# Mutating a nanobody against an SRPBCC family protein

A tryptophan, with its broad aromatic face, marks the site studied here on an SRPBCC family protein from Acidobacteriota. The binder is a nanobody that meets it mainly through CDR3. Structures and outcomes alike come from computer prediction, with no laboratory measurement behind them.

Target sequence: MSVRDIPRSEWPTALQEFSNDHRAWLATVERIDVVGERHVEAVERPLSAVTPEMEARRVVGIAIQFQADSHSRTVHVNTPTRLRVDQSGGGTARALEIEAANGERTRIRFRAIPLPEALDGIAPGEI

Starting nanobody: QVQLVESGGGLVQAGGSLRLSCAASGRTFSSKNMGWFRQAPGKERESVAAILSIGGSTHYADSVKGRFTISRDNSKNTVYLQMNSLKPEDTAVYYCAAFKVDRRQLLLFFQYWGQGTQVTVSS

This is the structural model for those sequences.
Amino acid sequence: MSVRDIPRSEWPTALQEFSNDHRAWLATVERIDVVGERHVEAVERPLSAVTPEMEARRVVGIAIQFQADSHSRTVHVNTPTRLRVDQSGGGTARALEIEAANGERTRIRFRAIPLPEALDGIAPGEI
Amino acid sequence: QVQLVESGGGLVQAGGSLRLSCAASGRTFSSKNMGWFRQAPGKERESVAAILSIGGSTHYADSVKGRFTISRDNSKNTVYLQMNSLKPEDTAVYYCAAFKVDRRQLLLFFQYWGQGTQVTVSS
């Protein structure tokens, strides 16, 4: 199973780990609206962070920060209801998806290809 | 705030040579697996050559083996691609990239890409 729901109590920790694991990676950010249409917010831009927005002890929003040309830009997801991570075998997450109360989904994904056969002997420290 | 900047592309006749350079800015270049990739018009981006951070082993696509050589100079934070015996089929935009291997998923993830440098090989 490659897709995992993150319990709400774990969201702050999971977002910090995702940010640390993917800082400066080239991310594509898309919103999928309630009718299923895709709206592209970023195409392969360096990810700065994905952080919870808190009121008291409750996550009320999630902010996605990335570099856009000469400045940073933030996409806000208000009233998030579901956080899902696309990864398998305990490996590097390929994508993060945030569902909001209005039914929109925001997805962050990274480009990956199948491991070339000649590279299958790569040292474990790169994993 | 890591940037990769390719240079050395241009127009060259078949049979000629070019050396591409990829200068990295930012921290920890020596710990990164680096590679060259290319994309010709109307085609998908394909791997050309890679050099690993640990052990320094190299990998080449079959179409360039024996003609291209990847190397790195960690003191200059630079990766090179020496391209010899160039053919019109080598015409493409060449991209430098840093990548991470995930053996559990059998995937290669791209961390950073350069903006590319055009190589055009005329017959």
């Amino acid at each position: 199973m490659s897709v995992r729901d993150i319990p709400r109590s774990e969201w702050p920790t999971a977002l910090q780990e995702f940010s640390n694991d993917h800082r400066a990676w080239l991310a594509t950010v898309e919103r999928i609206d309630v009718v299923g249409e895709r709206h592209v917010e970023a195409v392969e831009r360096p990810l700065s962070a994905v952080t919870p927005e808190m009121e008291a002890r409750r996550v009320v929003g999630i902010a996605i920060q990335f570099q856009a040309d000469s400045h940073s830009r933030t996409v806000h997801v208000n009233t998030p209801t579901r956080l899902r991570v696309d990864q398998s075998g305990g490996g590097t997450a390929r994508a993060l998806e945030i569902e909001a109360a209005n039914g929109e989904r925001t997805r962050i994904r990274f480009r990956a290809i199948p491991l070339p056969e000649a590279l299958d002997g790569i040292a474990p420290g790169e994993i | 705030q890591v940037q990769l900047v390719e240079s050395g592309g241009g127009l060259v006749q078949a049979g000629g040579s070019l050396r591409l350079s990829c200068a990295a800015s930012g921290r920890t270049f020596s710990s990164k697996n680096m590679g060259w990739f290319r994309q010709a018009p109307g085609k998908e981006r394909e791997s050309v050559a890679a050099i690993l951070s640990i052990g320094g082993s190299t990998h080449y696509a079959d179409s360039v083996k024996g003609r291209f050589t990847i190397s790195r100079d960690n003191s200059k934070n630079t990766v090179y691609l020496q391209m010899n015996s160039l053919k019109p089929e080598d015409t493409a935009v060449y991209y430098c990239a840093a990548f991470k291997v995930d053996r559990r998923q059998l995937l290669l993830f791209f961390q950073y890409w350069g903006q590319g440098t055009q190589v055009t090989v005329s017959s």

Numbering is sequential along each chain, not by an antibody scheme. Each trial mutates the binder and is compared with the working design, the best so far.

## D102→S

In CDR3, D102 hydrogen-bonds to the backbone and side chain of target T92. Can serine do the same job?

The variant ranks far worse, with no reliable pose. Serine is shorter and uncharged, and may not reach this target loop.

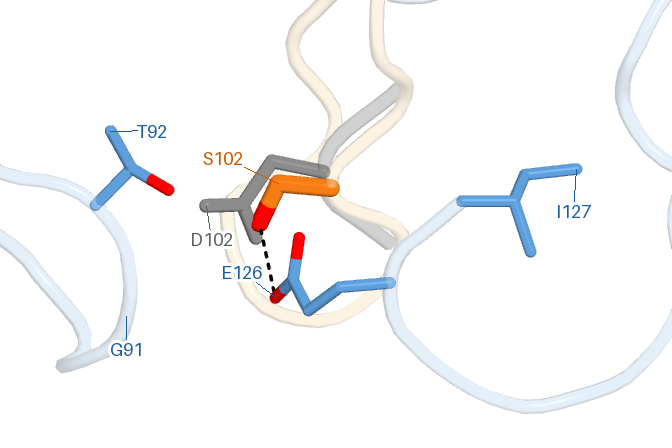
D102→S near target G91 and T92, with the old side chain gray, the new one orange and target residues blue. Dashes in these pictures mark polar contacts in a single prediction; the discussion ignores those that don't recur across predictions.

## Q105→K

CDR3's Q105 rests against target G91 and hydrogen-bonds to the T92 backbone. What does lysine do here?

It is predicted to diminish binding sharply, and the complex becomes uncertain. Lysine can donate hydrogen bonds but cannot accept them, so glutamine's neutral amide may matter.

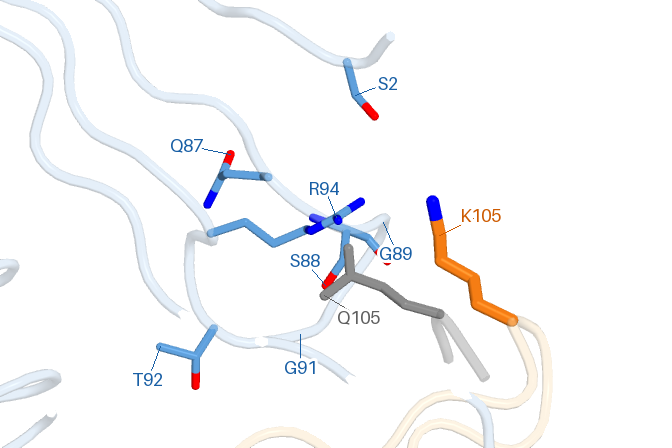
Q105→K beside target S88, G91, T92 and R94.

## L108→K

L108, in CDR3, pairs its backbone with target I113 and lies against I113 and P116. How does a charged side chain fare?

It ranks far worse, and the model cannot place the binder confidently. A charge probably sits poorly among these nonpolar neighbors.

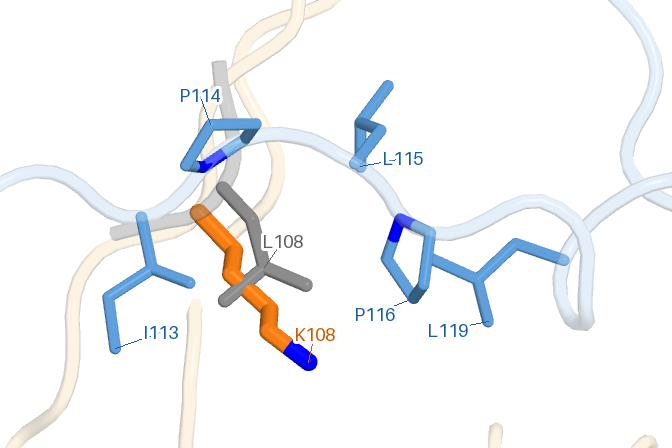
L108→K near target I113, L115 and P116.

## L107→F

The neighboring L107 touches target R94 and A112. Is a larger hydrophobic residue an advantage?

This variant is expected to be a much weaker binder. No dependable pose emerges, but the ring may not fit the space that leucine fills.

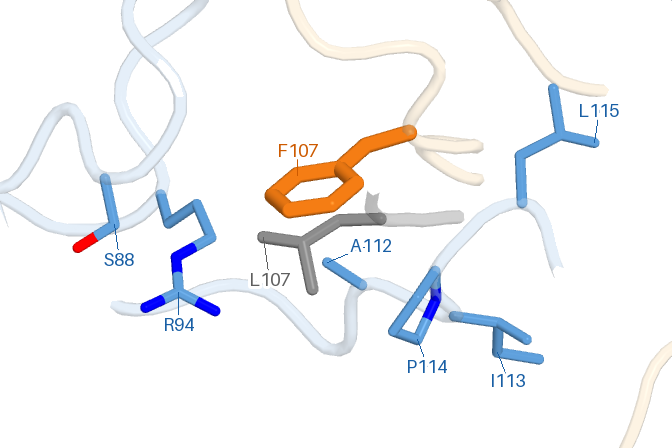
L107→F near target R94 and A112.

## Q105→G

What happens if Q105, which contacts target G91 and T92, loses its side chain altogether?

The design ranks far worse, without a trustworthy pose. Together with the lysine result, this suggests that glutamine's length and amide both help hold the target loop.

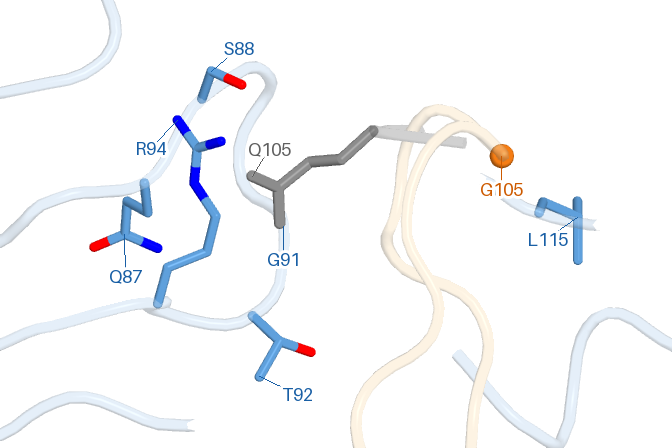
Q105→G laid onto the earlier design's pose, near target S88, G91 and T92.

## L107→I

Isoleucine has the same volume as leucine. Can it replace L107 against target R94 and A112?

The swap is predicted to diminish binding greatly and leaves the pose unresolved. Isoleucine branches closer to the backbone, so shape, beyond hydrophobicity, seems to count here.

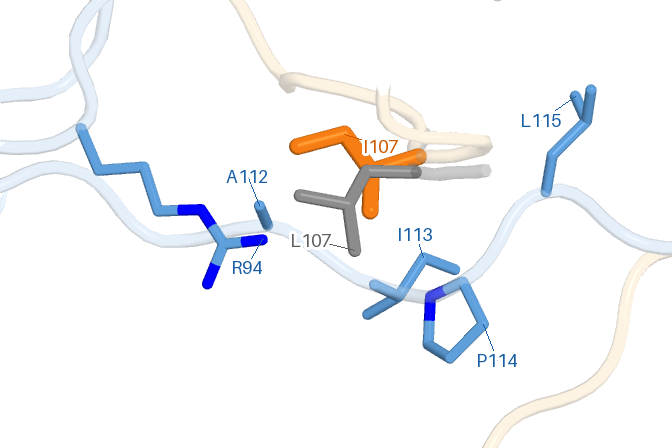
L107→I near target R94, A112 and I113.

## F110→I

CDR3's F110 pairs its backbone with target R111 and leans on R111 and I113. What follows from trading its ring for isoleucine?

The mutation is predicted to boost binding and enters the working design. I110 keeps both the pairing and the packing with R111 but leaves I113. Binder F109 gains target A93, while binder D102 loses its bond to the T92 side chain. Isoleucine favors extended backbones and may settle the paired strand, though the contacts give no clear explanation.

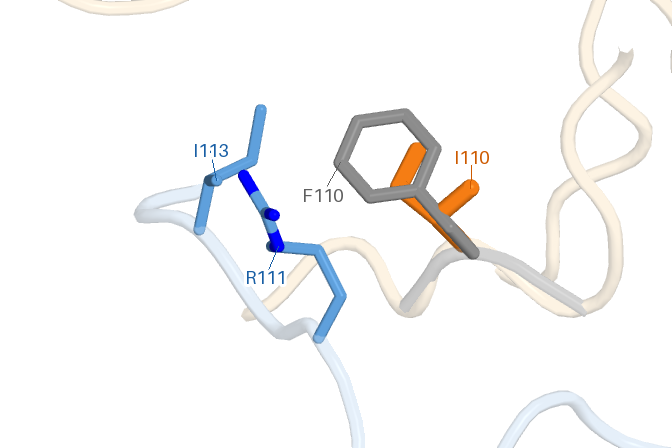
F110→I beside target R111 and I113.

## L108→T

Binder L108 now touches target L115 as well as I113 and P116. Does threonine, another strand-favoring residue, suit this position?

It ranks far worse, and its pose is uncertain. A short, polar side chain probably covers too little of the hydrophobic patch.

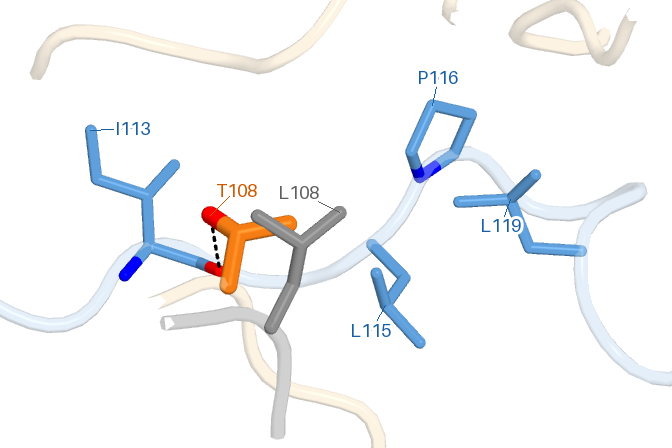
L108→T near target I113, L115 and P116.

## L107→F, with I110 present

In the working design, L107 packs only against target R94. How does phenylalanine fare in this setting?

Again the variant is expected to be a much weaker binder, with no convincing pose. The preference for leucine's shape appears to outlast the change at binder position 110.

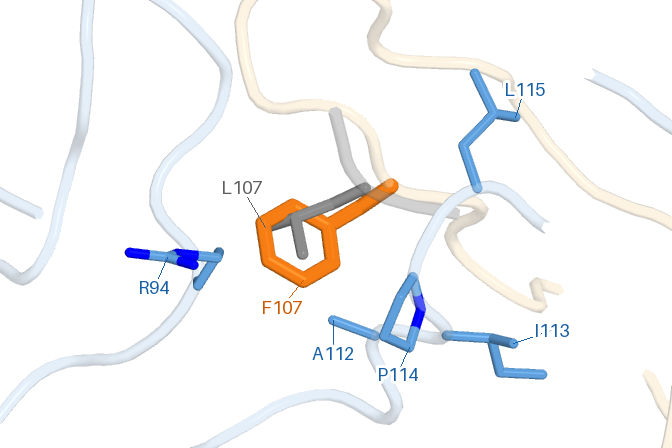
L107→F near target R94, A112 and P114.

## I54→V

I54, in CDR2, touches target E126. Does trimming it by one carbon matter?

The ranking stays about the same, and I54 is kept. Valine touches target I127 instead, while binder R103 exchanges a hydrogen bond to the target's D120 backbone for packing on I122. The target's tail seems to accommodate either residue.

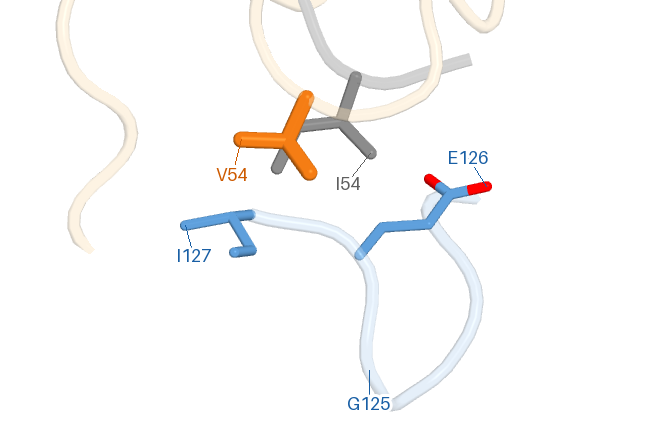
I54→V near target E126 and I127.

## L108→F

L108 lies against target I113, L115 and P116. What does a larger nonpolar side chain do there?

Phenylalanine ranks far worse and yields no credible pose. Since lysine and threonine fare similarly, the patch probably needs both leucine's hydrophobicity and its size.

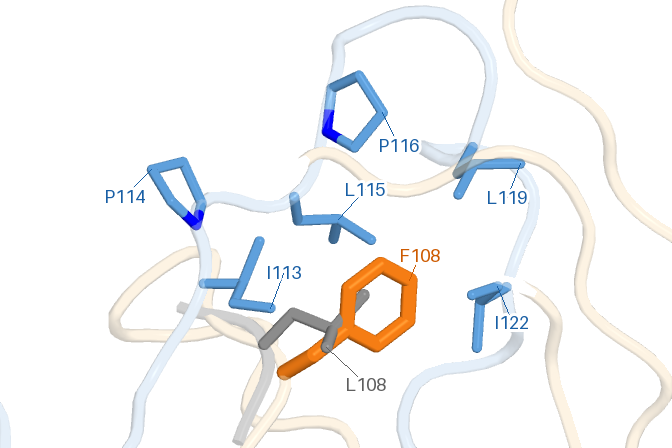
L108→F near target I113, L115, P116 and L119.

## L52→F + Y112→T

L52, in CDR2, touches target I122, and Y112, in CDR3, touches target A24 and W25. What comes of enlarging one and shrinking the other?

The pair ranks better, and both mutations carry forward. F52 reaches target L119, I122 and E126. T112 contacts target L26, which binder W113 releases. New hydrogen bonds link binder S57 to target E126 and binder R103 to the target's I122 backbone. Wider coverage at position 52 may help, but neither mutation is tested alone, so neither can take the credit.

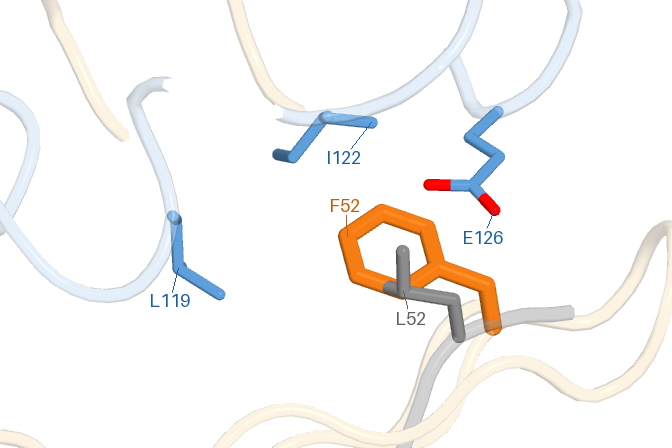
L52→F beside target L119, I122 and E126.

## F52→R

Binder F52 now lies against target L119, I122 and E126. How does arginine compare?

The result is expected to be a stronger binder and becomes the working design. R52 still packs on L119, hydrogen-bonds to the target backbone at L119 and G121, and forms a salt bridge with E126. Arginine probably suits this spot by pairing a long nonpolar stem with a charged tip.

Elsewhere, binder F37, I54 and H59 gain target I113, P124 and P116, respectively. The recent S57 and R103 hydrogen bonds disappear, as does binder L108's contact with P116.

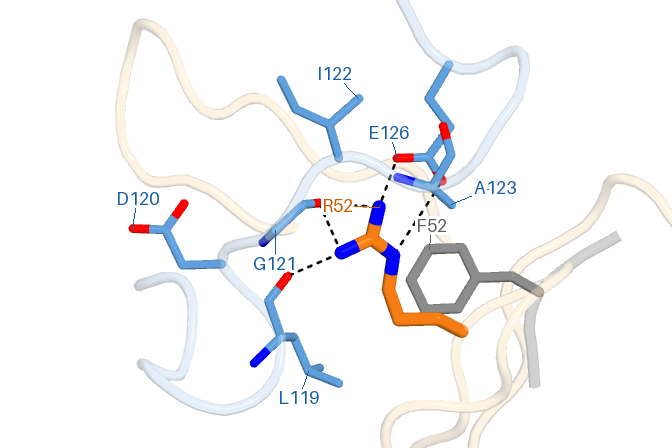
F52→R beside target L119, G121 and E126.

## K100→V

CDR3's K100 lies against target W25 and hydrogen-bonds to target T92. Is valine a suitable substitute?

It is predicted to diminish binding. V100 still touches W25 but cannot bond to T92, which likely accounts for the drop.

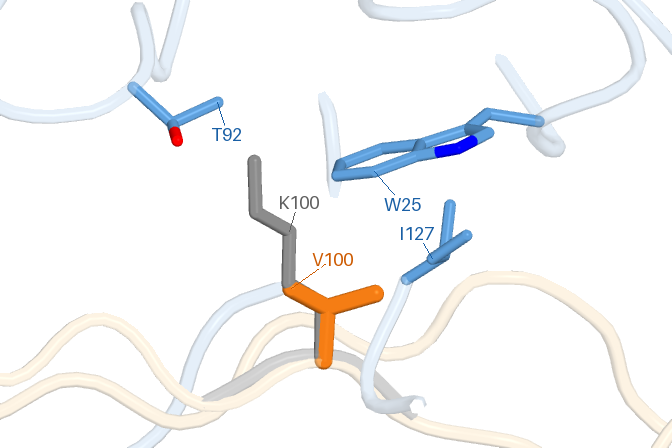
K100→V near target W25 and T92.

## K100→I

Isoleucine offers more nonpolar surface than valine. How does it do in K100's place, by target W25 and T92?

This variant ranks far worse than the working design. It too keeps W25 and loses the T92 bond. The contacts do not explain why it falls further than valine.

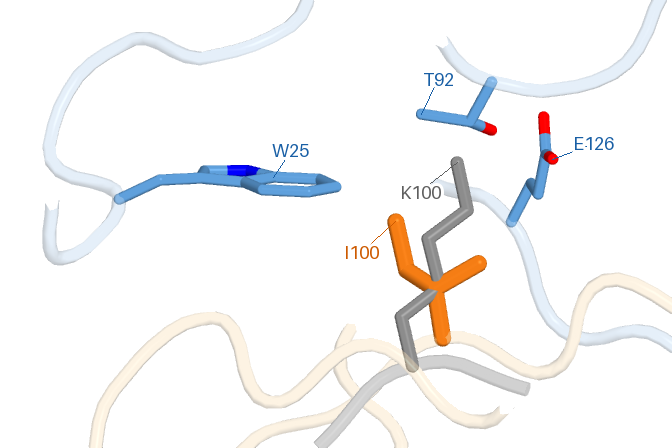
K100→I near target W25, T92 and E126.

## F109→D

F109, in CDR3, nestles among target W25, T92, A93, R94 and A112. With an arginine nearby, what does aspartate do?

The mutation is predicted to diminish binding severely, leaving no reliable pose. Any attraction to R94 probably cannot make up for the ring's extensive packing.

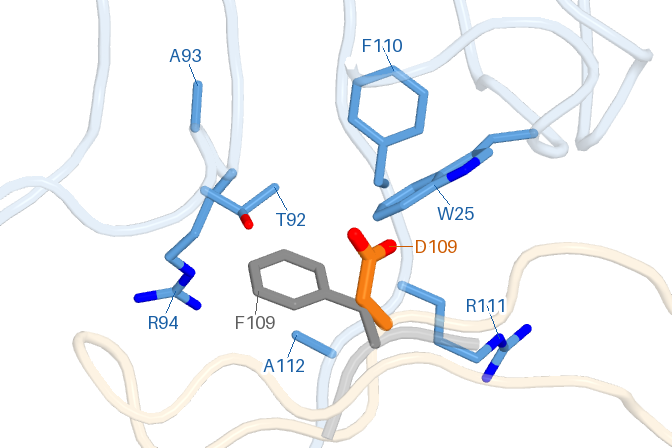
F109→D laid onto the earlier design's pose, among target W25, T92, A93, R94 and A112.

## K100→V + L106→N

K100 contacts target W25 and T92, while L106, also in CDR3, pairs its backbone with target L115. What happens when both change?

The combination ranks worse, and neither mutation is kept. V100 again lacks the T92 bond, N106 preserves the backbone pairing, and binder I54 loses target P124. K100→V alone also ranks worse, so asparagine offers no rescue, and its own effect remains unclear.

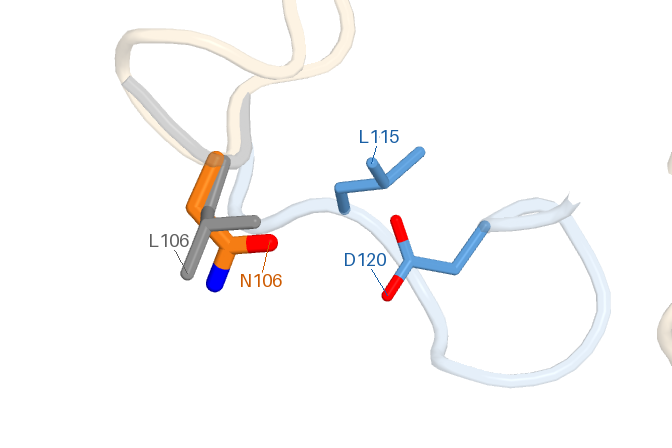
L106→N near target L115 and D120.

## The best design

The best design carries L52→R + F110→I + Y112→T. It ranks far better than the start, and its interface is predicted with confidence.

Final nanobody: QVQLVESGGGLVQAGGSLRLSCAASGRTFSSKNMGWFRQAPGKERESVAAIRSIGGSTHYADSVKGRFTISRDNSKNTVYLQMNSLKPEDTAVYYCAAFKVDRRQLLLFIQTWGQGTQVTVSS

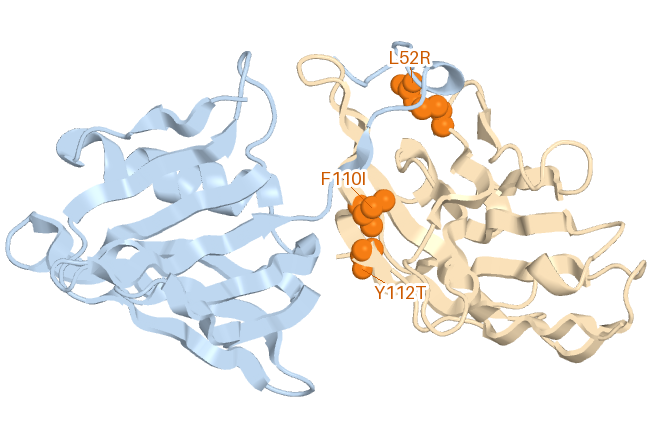
The whole final complex, with the target pale blue, the binder pale orange and the side chains that differ from the start as orange spheres.

## What this target wants

The predictions favor a CDR3 that runs alongside the target as a strand, with binder positions 106, 108 and 110 pairing their backbones with target L115, I113 and R111. Along it, they favor leucine at 107 and 108, an aromatic ring at 109 beside target W25, and isoleucine over phenylalanine at 110.

Around target T92, the modelled interface relies on polar binder side chains: lysine at 100, aspartate at 102 and glutamine at 105. In CDR2, arginine is preferred at 52, where it meets the target backbone and E126. Binder position 54 accepts isoleucine or valine, and threonine at 112 is supported only as part of a pair.

The predictions argue against a charge at binder 108 or 109, against reshaping either central leucine even with another hydrophobic residue, and against replacing the polar side chains that hold the target's T92 loop.